The target is UPF0102 protein HMPREF3121_04605 from Actinomycetes, or possibly one domain of it: MTRAGRKKQAERRRLGAAGETAAVGFLKGRGLTLIGTNVRVGRDELDAVFLDGDAVVVVEVKTRSTAMMGDGLAAVTGRKMRSLRRGVARWLRETGRDCDHVRFDVVDVRPAGGELTLEWFRGVA

The starting binder is a nanobody: QVQLVESGGGLVQPGGSLRLSCAASGFTFSDYEMTWVRQAPGKGPEWIATIKPNGNTYYADSTKGRFTISRDNAKNTLYLQMTSLKPEDTALYYCARIDVSPNGQIATLYRGPGTQVTVSS

Co-folded model of the target and the binder:
């Protein structure tokens, strides 16, 4: 990997981490309880896991440089959805957590100039 | 015009305390959710604490129990009281106004320029 390629990859990782941190703060401010971030379960990764009352909420965070509002932003690919469902099921087994309700949410994070816009899509699956 | 100006940063020894202030103007301060965010060199921004108009507060785990967010609506000022400071708390600290849409689905953060906190022996 070239020097320019390493800088570009590092920037993408920094932007993704910033988006995840902003999403976590936003959701905690909405009353959700954070359980974990960047949870690796087998081959799957969960960006964030929260409690919202008695529900376990798996949150996928999408960070974008530009995007049209509302244009398919809540969508999670079938492959990604299978990964999230497999991951949370294994996580529940490994942690021994008893849970009757699992919800999947998306937070879309759009940094633009000196501003940050977040959009929260509840119950995408 | 919305303005947020942070102050109170500086150099402090580990275990020390600082109180950060954020002076707000250009909007009805008491109506808005306010937050503190920090950014260390080479790292992404880290949310620290939020205070809602009703006074409810929320904290990041990394600083819970050591930092206290508060507001004085009569002075249009947001505060962050920091205690038991550690070298890893070294960062640029900035306040932000959070505009949350009526249905709670969209939020926009407007931030100030920040104040530097350096925790070093």
């Amino acid at each position: 990997m070239t020097r320019a390629g390493r800088k570009k990859q590092a920037e993408r990782r920094r932007l993704g981490a910033a988006g995840e941190t902003a999403a976590v703060g936003f959701l905690k401010g909405r009353g959700l309880t954070l359980i974990g971030t960047n949870v690796r379960v087998g081959r799957d990764e969960l960006d964030a896991v929260f409690l919202d009352g008695d529900a376990v909420v798996v949150v996928e965070v999408k960070t974008r440089s530009t995007a049209m509002m509302g244009d398919g932003l809540a969508a999670v690919t079938g492959r990604k959805m299978r990964s999230l469902r497999r991951g949370v099921a294994r996580w529940l087994r490994e942690t021994g957590r008893d849970c009757d309700h699992v919800r999947f949410d998306v937070v879309d994070v759009r940094p633009a100039g000196g501003e940050l816009t977040l959009e929260w899509f509840r119950g995408v699956a | 015009q919305v303005q947020l100006v942070e102050s109170g940063g500086g150099l402090v020894q580990p275990g020390g305390s600082l109180r950060l202030s954020c002076a707000a103007s250009g909007f009805t301060f008491s109506d808005y959710e306010m937050t503190w965010v920090r950014q260390a060199p080479g790292k992404g921004p880290e949310w620290i604490a939020t205070i809602k108009p009703n006074g409810n507060t929320y904290y990041a785990d990394s600083t819970k129990g050591r930092f206290t967010i508060s507001r004085d609506n009569a002075k249009n000022t947001l505060y962050l009281q920091m205690t038991s400071l550690k070298p890893e708390d070294t960062a640029l600290y900035y306040c932000a106004r959070i505009d949350v849409s009526p249905n709670g689905q969209i939020a926009t953060l407007y931030r100030g320029p920040g104040t530097q906190v350096t925790v070093s022996s």

Numbering runs sequentially along each chain, not by an antibody scheme. The structures and binding effects described here may be plausible, but they are computed, not measured.

The site combines a helical surface of the target, from Ala17 to Arg30, with a strand from Glu115 to Arg122. The nanobody's CDR3 loop lies along that strand, where its Gln105, Ala107 and Leu109 form backbone hydrogen bonds with the target's Trp120, Leu118 and Leu116, respectively. Its framework, including Pro45 and Trp47, rests on the helical surface, and its Glu33 and Asp61 form salt bridges with the target's Arg30 and Lys28. Every mutation is made in the nanobody, and each mutant is built on and compared with the running best, initially the starting design.

What happens with aspartate in place of Gln105 and isoleucine in place of Leu109, both in CDR3? The pair is predicted to destabilize the complex greatly. The original residues hold the two ends of the pairing with the target strand, and the mutant cannot be placed reliably on the target. Backbone bonds may depend on the side chains around them, but either mutation could be responsible.

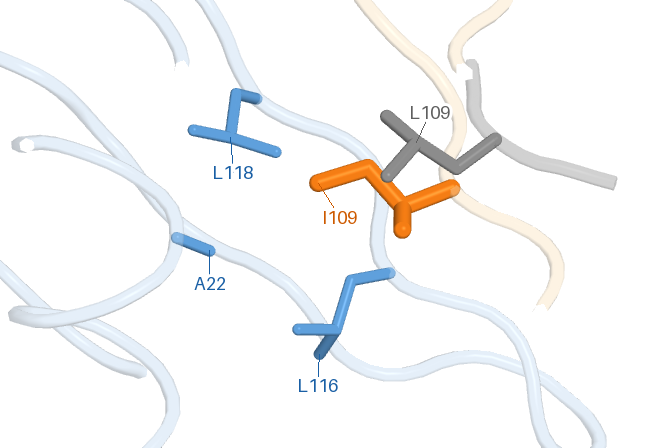
Isoleucine in place of Leu109 is shown near the target's Ala22, Leu116 and Leu118, with the old side chain gray, the new one orange and target residues blue. These views use one predicted model apiece and draw its polar contacts as dashes; the text follows the consensus of the predictions, so the two can differ.

How does the nanobody fare with phenylalanine in place of Lys52 in CDR2, plus leucine in place of Gln105 and methionine in place of Ala107 in CDR3? A large destabilization is predicted, with no dependable binding geometry. Lys52 normally donates a hydrogen bond to the backbone of the target's Gly29, which phenylalanine's side chain cannot do. Ala107 sits against the target's Phe26, where methionine may be too long.

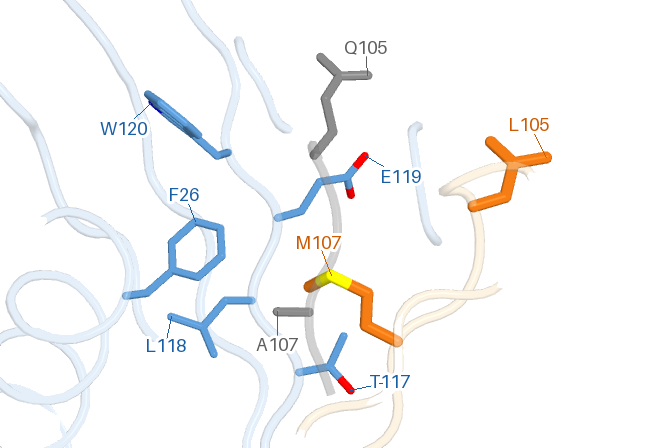
Methionine in place of Ala107 and leucine in place of Gln105 are overlaid on the earlier pose, near the target's Phe26, Leu118 and Trp120.

What about aspartate in place of Lys52, with histidine in place of Ala107? These too are predicted to destabilize the complex severely. Lys52 lies near the target's Arg30, so an acid might relieve repulsion, but it would give up the hydrogen bond to the target's Gly29. Histidine, like methionine, may crowd the target's Phe26. Without a trustworthy model of the mutant, both explanations remain inferences.

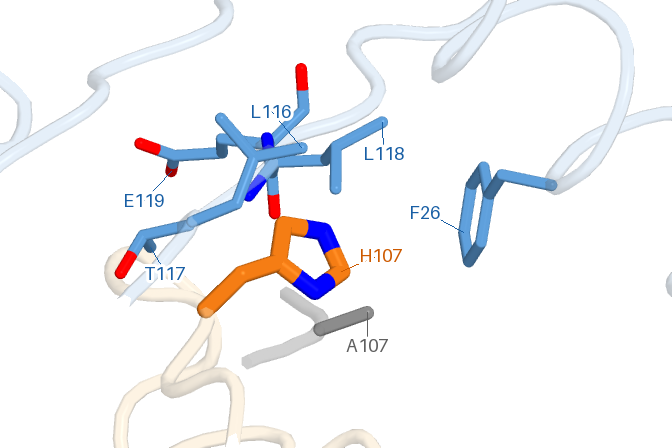
Histidine in place of Ala107 is laid onto the earlier pose beside the target's Phe26 and Leu116 through Glu119.

What does isoleucine in place of Leu109 do alone? It is predicted to destabilize the complex sharply. Leucine bonds through its backbone to the target's Leu116, whereas the mutant's contacts are uncertain. Isoleucine branches closer to the backbone, which this version of the loop may accommodate poorly. This mutation could by itself account for the first mutant's result.

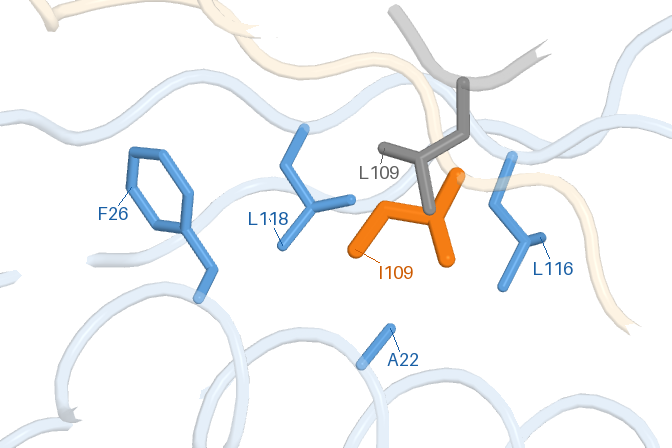
Isoleucine in place of Leu109 appears with the target's Ala22, Phe26, Leu116 and Leu118.

What follows from asparagine in place of Asp31, in CDR1? The predicted stability of the complex is essentially unchanged. Neither residue keeps a steady contact with the target, which probably explains why removing the charge matters so little. The starting design remains the running best.

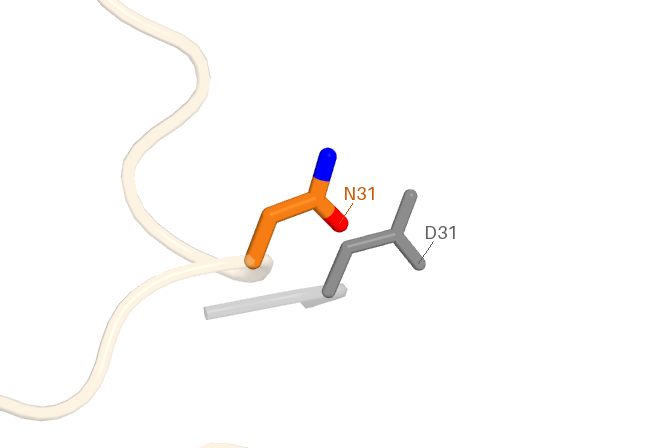
Asparagine in place of Asp31 is shown, with no target residue near enough to draw.

How does tyrosine in place of Glu33, also in CDR1, turn out? This mutation is predicted to destabilize the complex greatly, leaving no clear bound arrangement. Glutamate pairs with the positive charge of the target's Arg30. Tyrosine is neutral and bulkier, so the lost salt bridge is a likely cause, perhaps along with crowding.

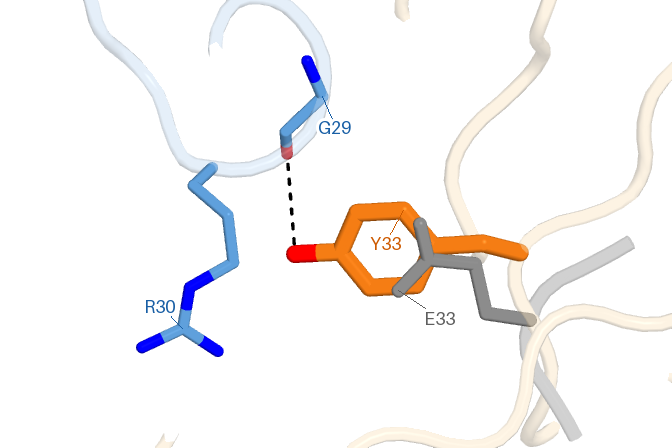
Tyrosine in place of Glu33 is drawn with the target's Gly29 and Arg30.

What if CDR3 carries alanine in place of Asp99 and tyrosine in place of Gln105? Together they are predicted to stabilize the complex, and this mutant becomes the running best. Tyr105 keeps the backbone bond to the target's Trp120 and now also lies against both Trp120 and Arg122. An aromatic ring suits the flat faces of tryptophan and arginine.

Elsewhere, the nanobody's Pro45 gains contact with the target's Ala17 and Thr21, including a backbone hydrogen bond to the latter, while its Tyr58 eases away from the target's Lys28. Position 99 has no lasting target contact before or after. Tyrosine offers the more visible explanation, but alanine may contribute through loop shape.

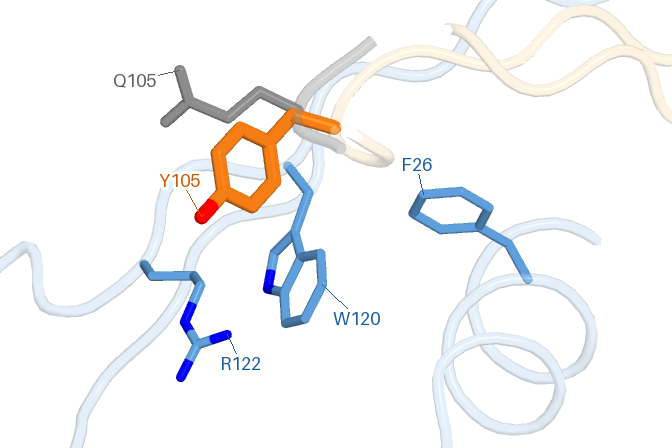
Tyrosine in place of Gln105 is shown with the target's Phe26, Trp120 and Arg122.

What comes of tryptophan in place of Val100 and histidine in place of Ile106, in the same loop? The complex is predicted to be strongly destabilized, and the mutant's placement is unreliable. Val100 nestles against the target's Phe26 and Arg30, where tryptophan may not fit. Ile106 touches the target's Glu119, and histidine lacks the branching near the backbone that favors an extended strand. Either effect could matter.

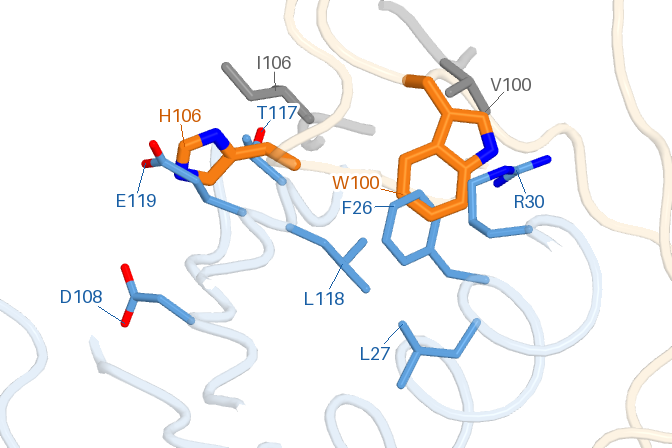
Tryptophan in place of Val100 and histidine in place of Ile106 are superimposed on the earlier pose, near the target's Phe26, Arg30 and Glu119.

What is the effect of glycine in place of Glu33, with lysine in place of Arg97 at the base of CDR3? They are predicted to destabilize the complex severely. Both original residues form salt bridges, Glu33 with the target's Arg30 and Arg97 with its Glu115. Glycine cannot make the first, and lysine, though still positive, may lack the reach or geometry for the second. No reliable structure emerges to distinguish these possibilities.

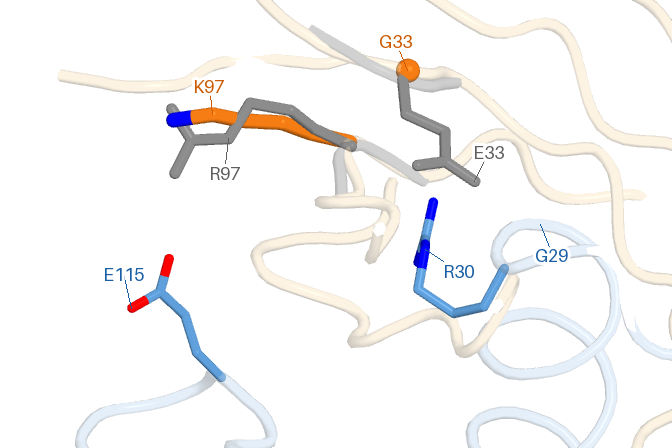
Glycine in place of Glu33 and lysine in place of Arg97 are laid onto the earlier pose with the target's Gly29, Arg30 and Glu115.

How does CDR3 respond to aspartate in place of Gly104, lysine in place of Tyr105 and proline in place of Tyr110? The prediction is a heavily destabilized complex with no settled geometry. Gly104 only grazes the target's Phe26, Arg30 and Trp120, but its flexibility may help the loop turn. Lysine removes the ring at 105 and could repel the target's Arg122. Proline restricts the backbone where Tyr110 meets the target's Glu115. The three effects cannot be separated.

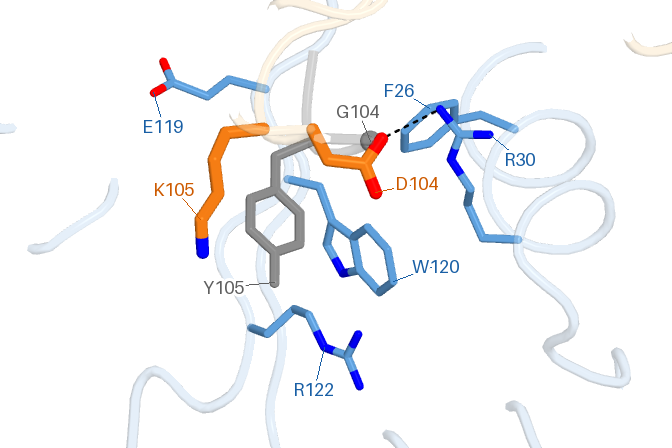
Lysine in place of Tyr105 and aspartate in place of Gly104 appear near the target's Phe26, Arg30, Trp120 and Arg122.

What does isoleucine in place of Leu109 do in the current running best? Here it is predicted to stabilize the complex, and it is carried forward. Like leucine, isoleucine touches the target's Ala22 and bonds to the backbone of its Leu116, but it also reaches the target's Leu118, suggesting a snugger hydrophobic fit.

The same mutation is predicted to be strongly destabilizing in the starting design. The two backgrounds differ only at positions 99 and 105, so Ala99, Tyr105 or both may seat the loop in a way that accommodates isoleucine. A mutation's effect can depend on the rest of its loop.

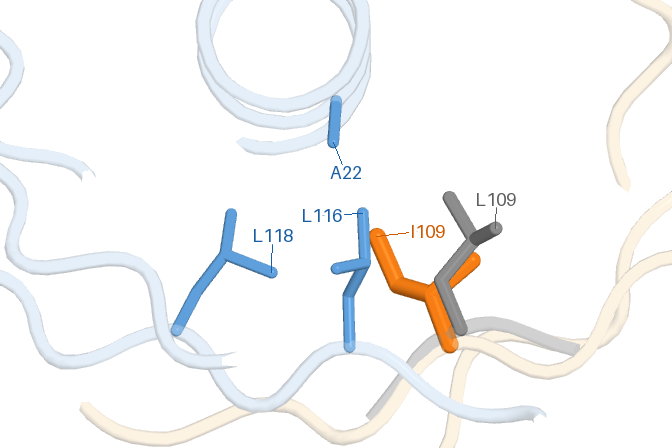
Isoleucine in place of Leu109 is drawn among the target's Ala22, Leu116 and Leu118.

What about glutamate in place of Tyr58 in CDR2, with serine in place of Thr108 and arginine in place of Tyr110 in CDR3? This trio is predicted to destabilize the complex greatly. Tyr58 only brushes the target's Lys28 and Gly29, while Thr108 and Tyr110 both rest against its Glu115. The new charges look complementary to Lys28 and Glu115, yet no convincing bound structure results. Lost packing may outweigh any attraction, since exposed charges are already well solvated by water.

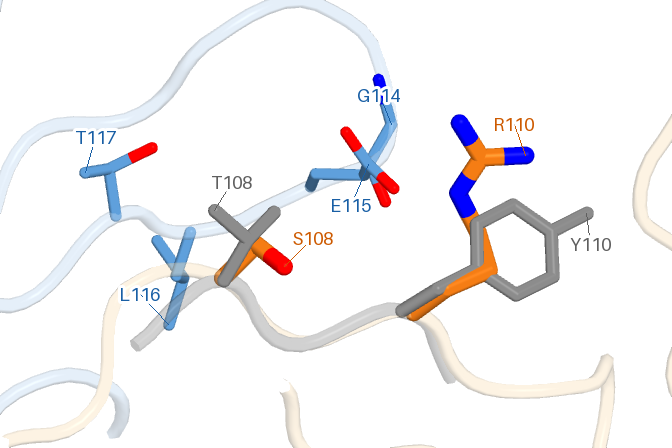
Serine in place of Thr108 and arginine in place of Tyr110 are overlaid on the earlier pose beside the target's Gly114 through Thr117.

What results from asparagine in place of Glu33, tryptophan in place of Val100 and tyrosine in place of Thr108? A large destabilization is again predicted, and the new contacts cannot be read with confidence. Asparagine removes the charge that pairs with the target's Arg30. The two large rings may also crowd surfaces that compact residues cover, at the target's Phe26 and Arg30 for Val100 and its Glu115 for Thr108.

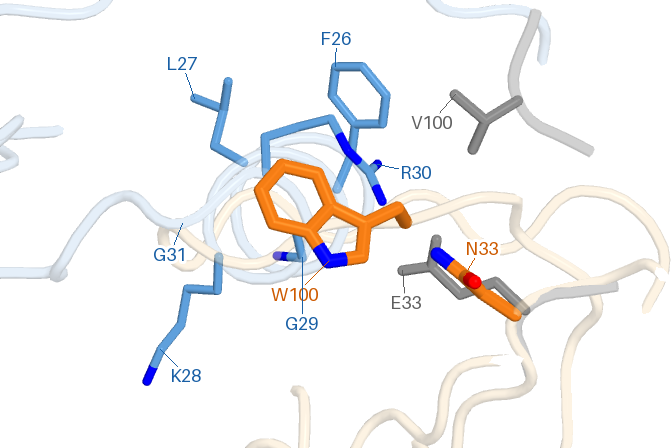
Tryptophan in place of Val100 and asparagine in place of Glu33 are set onto the earlier pose beside the target's Phe26 through Gly31.

How does aspartate in place of Asn56 in CDR2 combine with valine in place of Ile98 and threonine in place of Ile106 in CDR3? The combination is predicted to stabilize the complex, and all three join the running best. Positions 56 and 98 have no persistent target contact in either form, and Thr106 lies against the target's Glu119 just as isoleucine does. Threonine keeps the strand-favoring branch and may better suit a charged neighbor, but the contacts do not explain the gain.

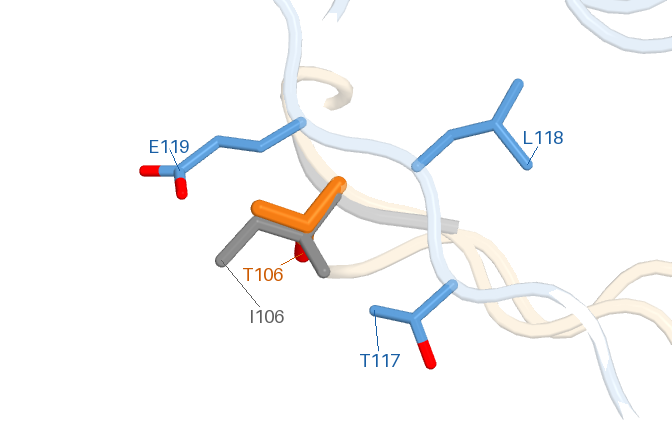
Threonine in place of Ile106 is shown with the target's Thr117, Leu118 and Glu119.

What happens with threonine in place of Gly104 and leucine in place of Ile109? The pair is predicted to destabilize the complex, so neither is kept. Threonine skims the target's Phe26, Arg30 and Trp120 as glycine does, and leucine retains the bond to its Leu116 and the contact with its Leu118. The nanobody's Thr108 even gains a hydrogen bond to the target's Thr117. The contacts leave the loss unexplained, though it agrees with the preference for isoleucine once Ala99 and Tyr105 are present.

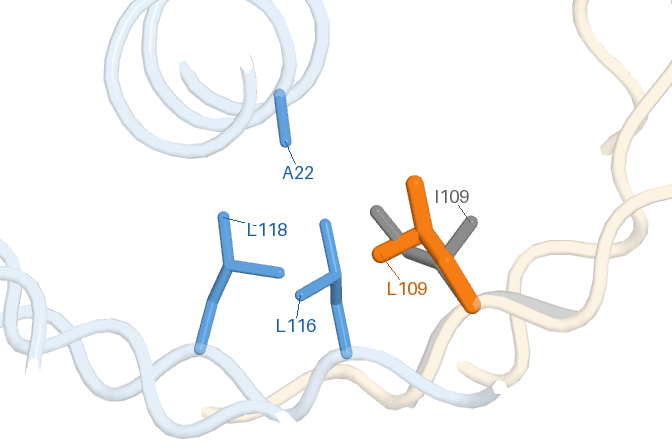
Leucine in place of Ile109 appears with the target's Ala22, Leu116 and Leu118.

The best design overall carries Asp56, Val98, Ala99, Tyr105, Thr106 and Ile109, and is predicted to form a far more stable complex than the starting nanobody: QVQLVESGGGLVQPGGSLRLSCAASGFTFSDYEMTWVRQAPGKGPEWIATIKPNGDTYYADSTKGRFTISRDNAKNTLYLQMTSLKPEDTALYYCARVAVSPNGYTATIYRGPGTQVTVSS

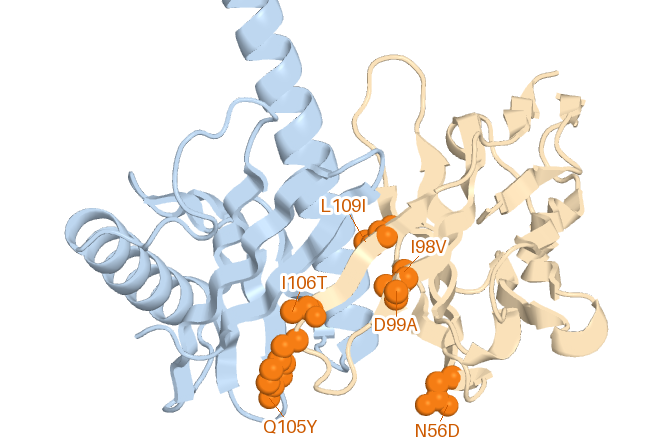
The whole final complex is shown with the target pale blue, the binder pale orange and the side chains that differ from the start as orange spheres.

Against this target, the predictions favor a CDR3 that pairs with the target strand through the backbones of binder positions 105, 107 and 109. The preferred side chains are tyrosine at 105 against the target's Trp120 and Arg122, a small alanine at 107 against its Phe26, and isoleucine at 109 against its Leu118, the last being favored only in the loop with Ala99 and Tyr105. Compact, branched residues at binder positions 100, 106 and 108 complete this surface. Around it, the binder's Glu33 pairs with the target's Arg30, its Arg97 and Tyr110 meet the target's Glu115, and its Pro45, Trp47, Lys52 and Tyr59 hold the helical surface.

The predictions argue against losing the acid at binder position 33. More tentatively, because those mutations come in groups, they disfavor bulk at 100 or 107, replacing Lys52, Arg97 or Gly104, and trading the tyrosines at 105 or 110 for charged residues or, at 110, proline.